User: The target is a phosphoesterase from Candidatus Egerieicola, possibly a single domain of it: MTEIVVFSDTHGRYDLVKKLVERHEKTAKLFLFCGDGYPQIQTLLTYHPNLPIRCVRGNCDPFECTWPVEDLVEVDGVKIFFTHGHAYQVGYGLEELEQTARDLGASIACYGHTHVRLEEYRQGLYLFNPGSVGRSRMGKNSYGVLELSDAGIFTRICDL
The starting design is this antibody Fv: VH: EVQLQQSGPELVKPGASVKISCKASGYTFSKLLINWVKQSPEKSLEWIGEMFPKNLKITYNQNFKAKATLTVDQSSSTAYMQLKSLTSEDSAVYYCARVPPDMNEITEESKVVWGTGTTVTVSS VL: DIQMTQSPASLSASVGATVTITCRTSENIDINLAWYQQRQGKSPQLLVYAASRLADGVPSRFSGSGSGTQYSLKINSLQSEDVARYYCQHYDLISTTFGGGTQLEIK

Computed backbone of the complex, before any changes:
Amino acid sequence: MTEIVVFSDTHGRYDLVKKLVERHEKTAKLFLFCGDGYPQIQTLLTYHPNLPIRCVRGNCDPFECTWPVEDLVEVDGVKIFFTHGHAYQVGYGLEELEQTARDLGASIACYGHTHVRLEEYRQGLYLFNPGSVGRSRMGKNSYGVLELSDAGIFTRICDL
Amino acid sequence: EVQLQQSGPELVKPGASVKISCKASGYTFSKLLINWVKQSPEKSLEWIGEMFPKNLKITYNQNFKAKATLTVDQSSSTAYMQLKSLTSEDSAVYYCARVPPDMNEITEESKVVWGTGTTVTVSS
Amino acid sequence: DIQMTQSPASLSASVGATVTITCRTSENIDINLAWYQQRQGKSPQLLVYAASRLADGVPSRFSGSGSGTQYSLKINSLQSEDVARYYCQHYDLISTTFGGGTQLEIK
């Protein structure tokens, strides 16, 4: 069983970033950051320079942020597409995000931007928003976990 | 050139309804949002709501949800706002505005453009 | 909802002066702030977006700054055509809020 942590939209709350990383750093194979938190990730990497993390740029991240707008990773044969989502207009519907993930052969599409957690399955594709670490618009601040095994893909959202 | 031409001024009685039009030209109507804004006689600005013509998604300011109804006619590239149960508090200038889905990423093709404004006067 | 406090409400300055208008927010809004100019009898026009990015065609004497909860619009070398009402605006996916506005006049 392989654990992947997904989080997004930190909005200044490094304390909560630290909390979620310390919960999972010994068990997670990979961390995926879906954008809007460049300063908090820079601070994180000062204290955790070897953390296995991949980051994408959100629409509020500064211009000096060199992160790509989107990324595709493969873990245990599972392709995971992740992006902040602003480039795919995820605040107004998931159709463009979904189509792009399918065109890339992804089994999981992760995004942020809306500050609203979401776990959906559509015709072989998991759509996953971990919610906002710093400023949730629905319920508690949160992050997500993906668990990959021979039994399949399991997603869950964790409160902070 | 991008233009948002609004319908002309309205003088209406209390309790009536009015429907304001906003005809878009010079761009692909479905690609950008239409926002509606009220400017009071005291010059305060209030956001009423937005419509994304691409998929007809509407978001209302909660204060206007019982007052305003937003619609579009795709074939004429026209957005509409209907205001109902009018009172003197509704006397204002109403604007439509074209905005990109992400205001942090404006391009030459997605510039913010405001409509010409529609004055609504509710008689006493 | 986000509360926006714009100051001053009115401002009078001489041609050539430098003026600053401020906008404070009730919570952190990152860079999601715009500034508009509205000349008398006209529609508003975008001056600044993303807190500090100048809209196309806006003279370089205008500039925006700030982040978090404090934002400013600065006008260098004030000109007579800058007489207008100025508004800050917070924007996000679920709502938009305007500041109360600042009326700028020439002495």
How does it sit on the target?

Reply: The structures and binding outcomes here are all computational predictions, and none has been measured. Numbering runs sequentially along each chain, and binder residues are marked heavy or light.

The antibody mostly meets target loops. Heavy L33, F52, K57 and P101 surround target Y92, which also hydrogen-bonds to heavy E50, while heavy K54 reaches target Q89 and E96. In CDR-H3, heavy D102 and N104 hydrogen-bond to target N59, and heavy E105 rests against target H86. Light L93 nestles among target G91, Y92, H113 and T114, and light D30 and D92 form salt bridges with target R135 and R137, respectively.

User: What happens in a round with heavy P101->N / heavy N104->M?

Reply: The pair is predicted to be deleterious. Heavy N101 keeps proline's contact with target Y92 but loses target Q89. Heavy M104 lies against target N59 and C60, without asparagine's hydrogen bond to the N59 backbone. Other contacts go too, including the heavy K54 bond to target Q89, so the blame cannot be divided.

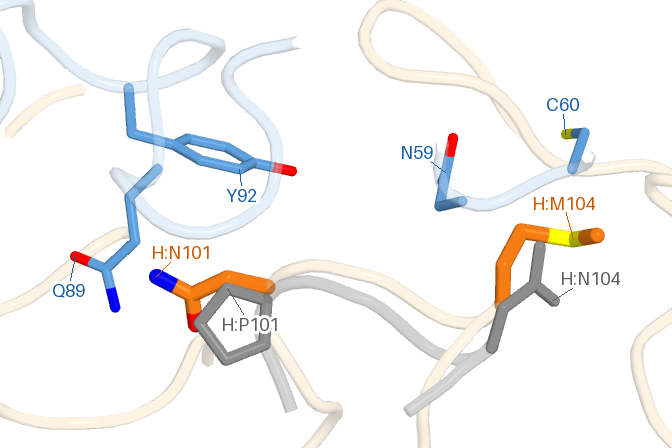
Heavy P101->N / heavy N104->M near target N59, C60, Q89 and Y92, with old side chains gray, new ones orange and target residues blue. In every panel, a dashed line is a polar contact in that particular model; the text counts only contacts that most of the models share.

User: What about light I31->T / light N32->K?

Reply: This scores far below the running best, still the starting design. Light I31 sits against target C60, whereas threonine makes no lasting contact. Light K32 reaches C60, which asparagine only grazes, but brings positive charge near target R137. Lost packing and repulsion could both contribute.

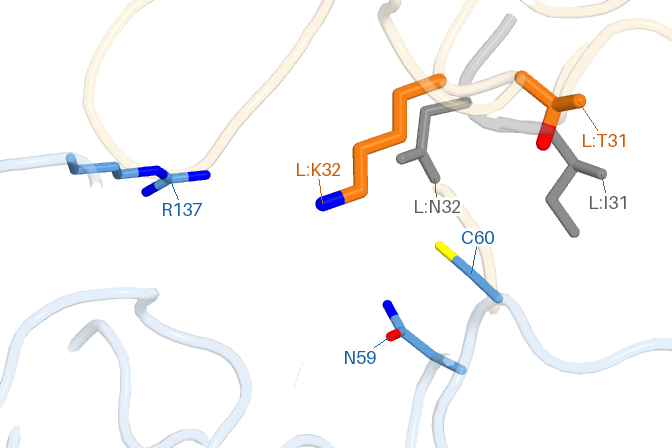
Light I31->T / light N32->K with target N59, C60 and R137.

User: And heavy N104->L on its own?

Reply: The substitution is predicted to be deleterious. Like methionine, leucine trades the hydrogen bond to the target N59 backbone for contact with N59 and C60. Light I31 also leaves target C60, and light E27 replaces light D30 as the salt-bridge partner of target R135. Hydrophobic contact seems a poor exchange for the amide's bond.

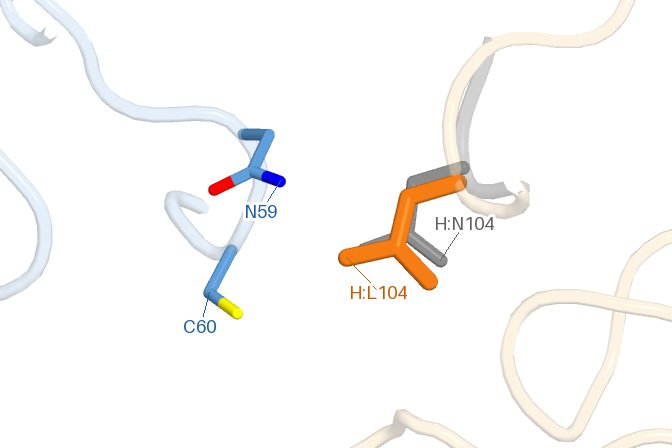
Heavy N104->L beside target N59 and C60.

User: How does heavy D102->F / light I31->F fare?

Reply: It falls far below the running best. No reliable binding arrangement emerges, so the new contacts are unknown. Heavy D102 hydrogen-bonds to target N59 and light I31 touches target C60, and rings may be too bulky at either site.

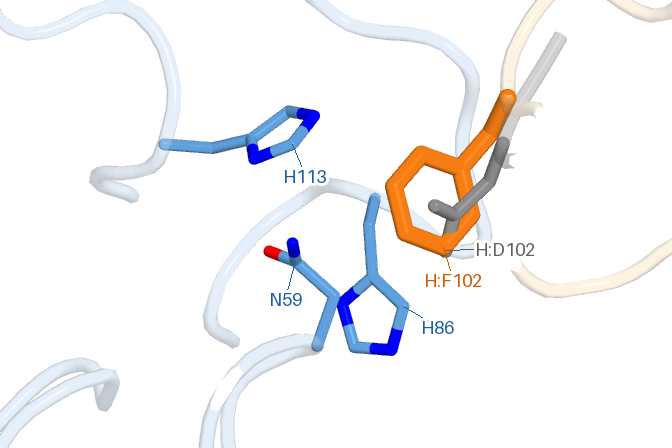
Heavy D102->F with target N59, H86 and H113.

User: What does heavy E105->Y do?

Reply: It is predicted to be deleterious. Tyrosine keeps glutamate's contact with target H86 and adds target N59, so the contacts alone do not explain the drop. Losing the negative charge may matter.

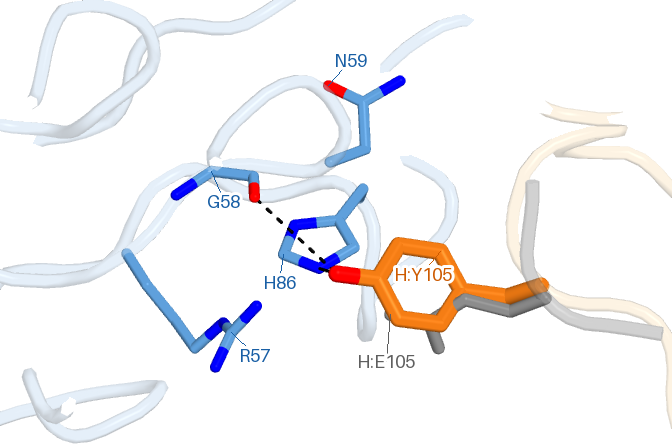
Heavy E105->Y near target R57, G58, N59 and H86.

User: And light L93->R?

Reply: The prediction is strongly deleterious, and the antibody cannot be placed with confidence. Leucine fits among target G91, Y92, H113 and T114. A long, charged side chain probably suits that space badly, especially with target R137 nearby.

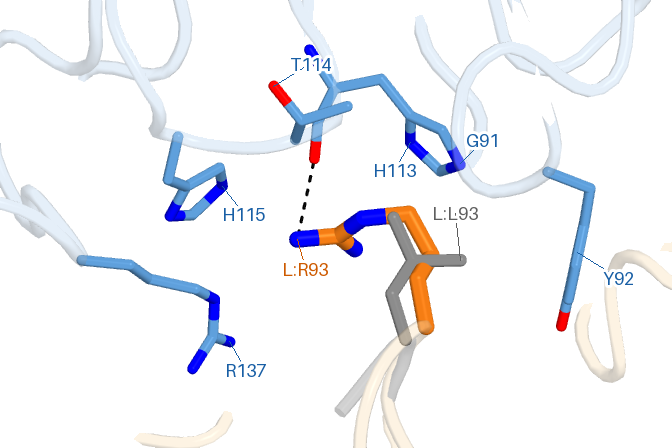
Light L93->R among target G91, Y92, H113, T114, H115 and R137.

User: How about light E27->I / light I29->F?

Reply: Together they score far below the running best. Both original residues only brush target R135. Light F29 still does, while light I27 has no consistent contact. Such small differences do not account for the large drop, though removing an acid near arginine or distorting CDR-L1 might.

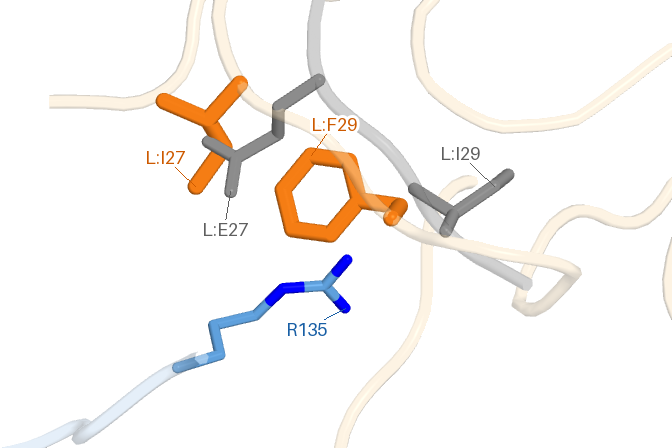
Light E27->I / light I29->F beside target R135.

User: What comes of heavy P101->V / light N28->D?

Reply: This pair is predicted to be beneficial and becomes the running best. Heavy V101 preserves proline's packing against target Q89 and Y92. Light D28 only skims target R135, where light N28 makes a backbone hydrogen bond, and light D30 loses its salt bridge to that arginine. These contacts leave the gain unexplained. Valine may relax the loop, or aspartate may complement the nearby positive charge, but neither is tested alone.

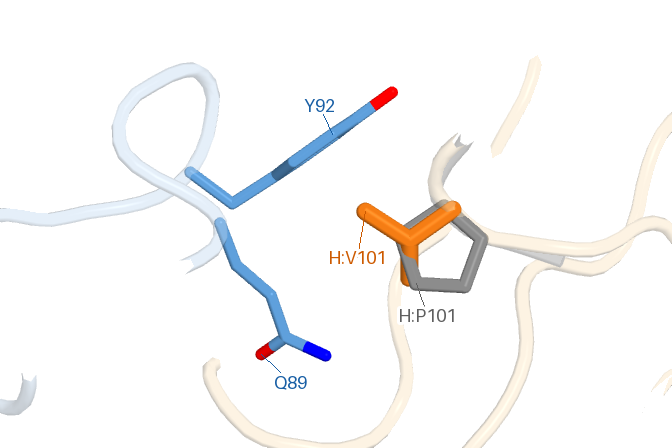
Heavy P101->V against target Q89 and Y92.

User: With those carried forward, what does heavy D102->A do?

Reply: It scores far below the new running best. Aspartate hydrogen-bonds to target N59 and lies against it, while alanine merely grazes target H86. Light D30 gains contact with target H11, evidently without compensating. This single substitution suggests that the link to N59 is important.

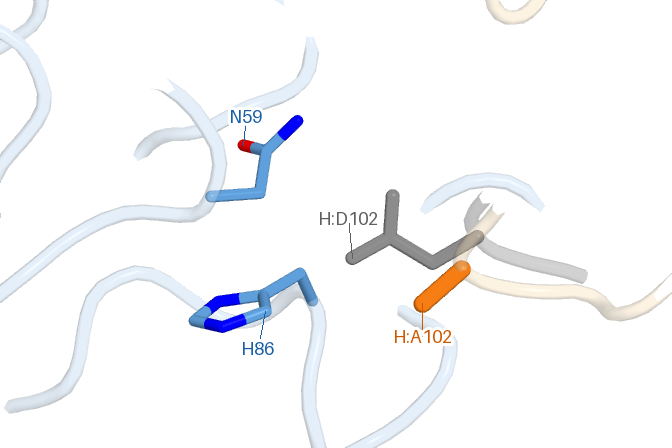
Heavy D102->A with target N59 and H86.

User: And heavy K57->S / heavy N104->F?

Reply: The combination is predicted to be strongly deleterious, and it yields no dependable model of the complex. Heavy K57 lies along target Y92 and bonds to the target G91 backbone, a reach serine probably lacks. Phenylalanine cannot reproduce the heavy N104 bond to target N59. Either loss could be responsible.

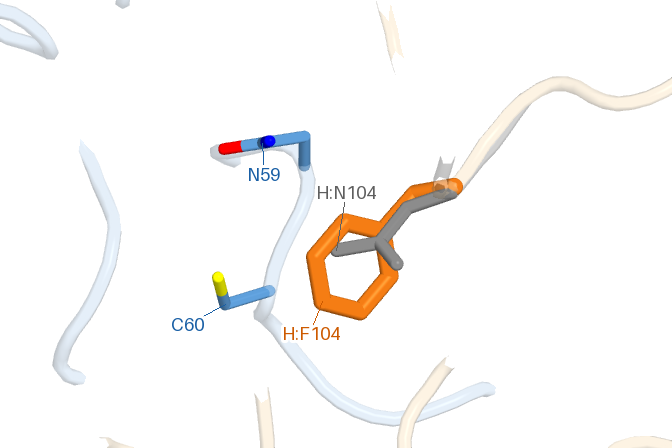
Heavy N104->F near target N59 and C60.

User: What about heavy V101->P / heavy D102->N?

Reply: That scores below the running best. The restored proline contacts target Q89 but, unlike valine, misses target Y92. Heavy N102 loses the hydrogen bond to target N59 and only brushes N59 and H86. Asparagine is about the size of aspartate, so charge may matter, although the return to proline could also explain the drop.

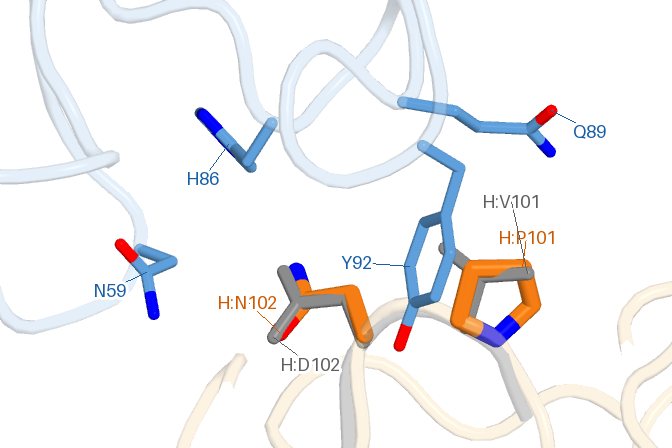
Heavy V101->P / heavy D102->N with target N59, H86, Q89 and Y92.

User: How does heavy E50->L / heavy E105->Q turn out?

Reply: A deleterious effect is predicted. Heavy L50 touches target Y92 but cannot keep glutamate's hydrogen bond. Heavy E105 hydrogen-bonds to target H86 in the running best, whereas glutamine hardly reaches it. Both acids and their bonds go together, so their separate costs are unknown.

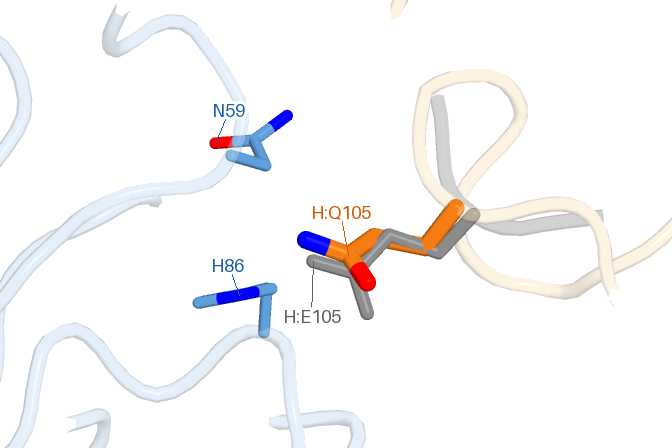
Heavy E105->Q beside target N59 and H86.

User: And heavy L32->F / light L93->I?

Reply: This design comes in below the running best. Heavy position 32 has no stable target contact with either residue. Light I93 keeps only target T114, giving up leucine's contacts with G91, Y92 and H113. Heavy D102 also loses its packing against target N59, and heavy E105 its bond to target H86. Isoleucine's earlier branch may fit poorly, though an indirect effect of heavy F32 remains possible.

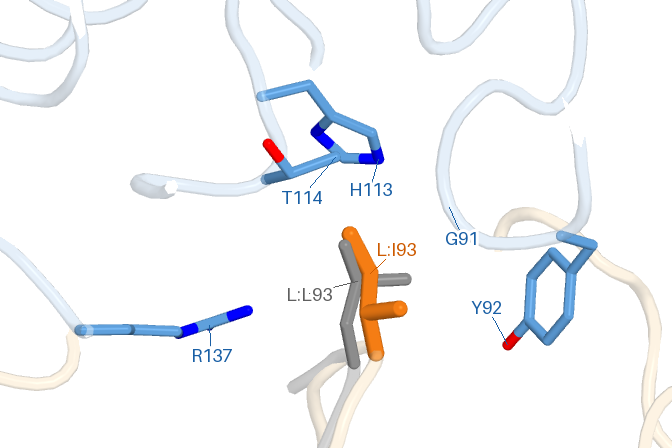
Light L93->I among target G91, Y92, H113, T114 and R137.

User: What does heavy D102->E do?

Reply: It scores above the running best and takes its place. Glutamate retains both the hydrogen bond and the packing with target N59, and now also lies against target H86. The extra methylene seems to extend its reach while preserving the carboxylate that phenylalanine, alanine and asparagine all lack.

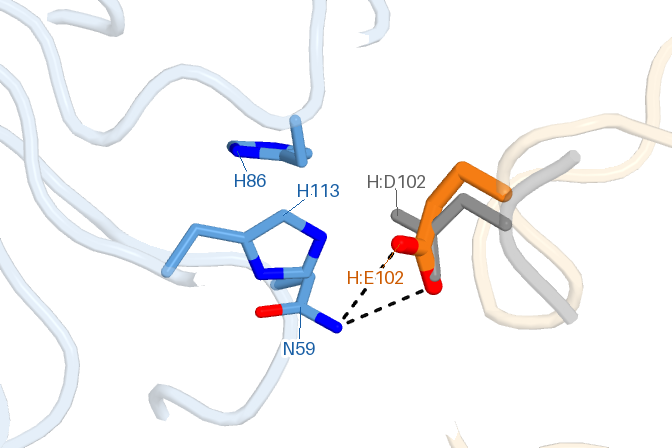
Heavy D102->E with target N59, H86 and H113.

User: From there, what about heavy K31->R / heavy V101->D?

Reply: The pair is predicted to be neutral, so the running best stays. Heavy R31, like lysine, only skims target Q89. Heavy D101 keeps valine's contacts with target Q89 and Y92 and adds a hydrogen bond to Q89, while heavy E105 gains a salt bridge to target R57. The cost of drawing a charge out of water may offset those gains.

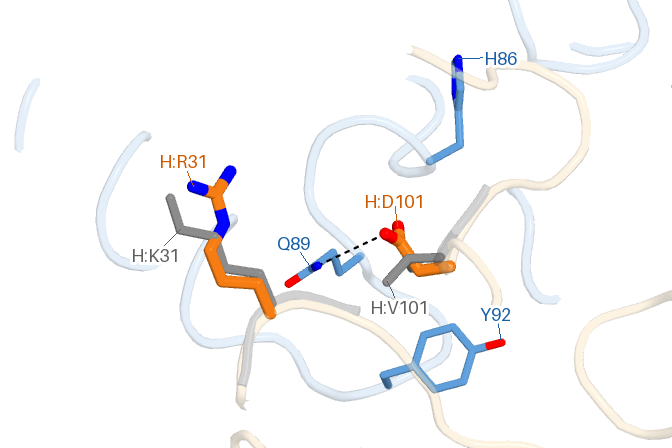
Heavy K31->R / heavy V101->D near target H86, Q89 and Y92.

User: Which design is best overall, and what does this target want?

Reply: The best carries heavy P101->V / heavy D102->E / light N28->D: VH: EVQLQQSGPELVKPGASVKISCKASGYTFSKLLINWVKQSPEKSLEWIGEMFPKNLKITYNQNFKAKATLTVDQSSSTAYMQLKSLTSEDSAVYYCARVPVEMNEITEESKVVWGTGTTVTVSS VL: DIQMTQSPASLSASVGATVTITCRTSEDIDINLAWYQQRQGKSPQLLVYAASRLADGVPSRFSGSGSGTQYSLKINSLQSEDVARYYCQHYDLISTTFGGGTQLEIK

It scores above the start and has a confidently predicted interface. In this model, light D28 makes both a backbone hydrogen bond and a salt bridge with target R135.

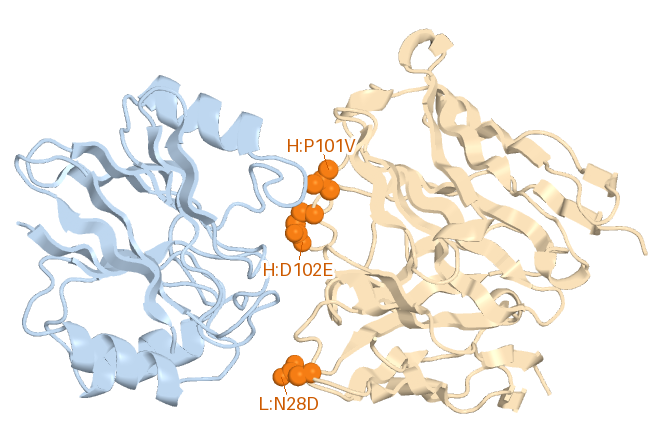
The whole final complex, with the target pale blue, the binder pale orange and side chains that differ from the start as orange spheres.

The predictions favor a polar CDR-H3 around target N59 and H86. The clearest evidence, from single substitutions, supports an acid at heavy 102, preferably glutamate, along with asparagine at heavy 104 and glutamate at heavy 105.

They also favor keeping target Y92 enclosed by heavy L33, F52, K57 and V101 and light L93, with a hydrogen bond from heavy E50. Heavy 101 appears to accept aspartate too, while light 93 does best with leucine among the residues tried. Light I31 covers target C60, and acids at light 28 and 92 meet target R135 and R137, though these preferences rest on paired substitutions or contacts alone.

The predictions argue against replacing the polar CDR-H3 contacts with hydrophobic or aromatic side chains, removing the interface acids, or placing positive charge near target R137.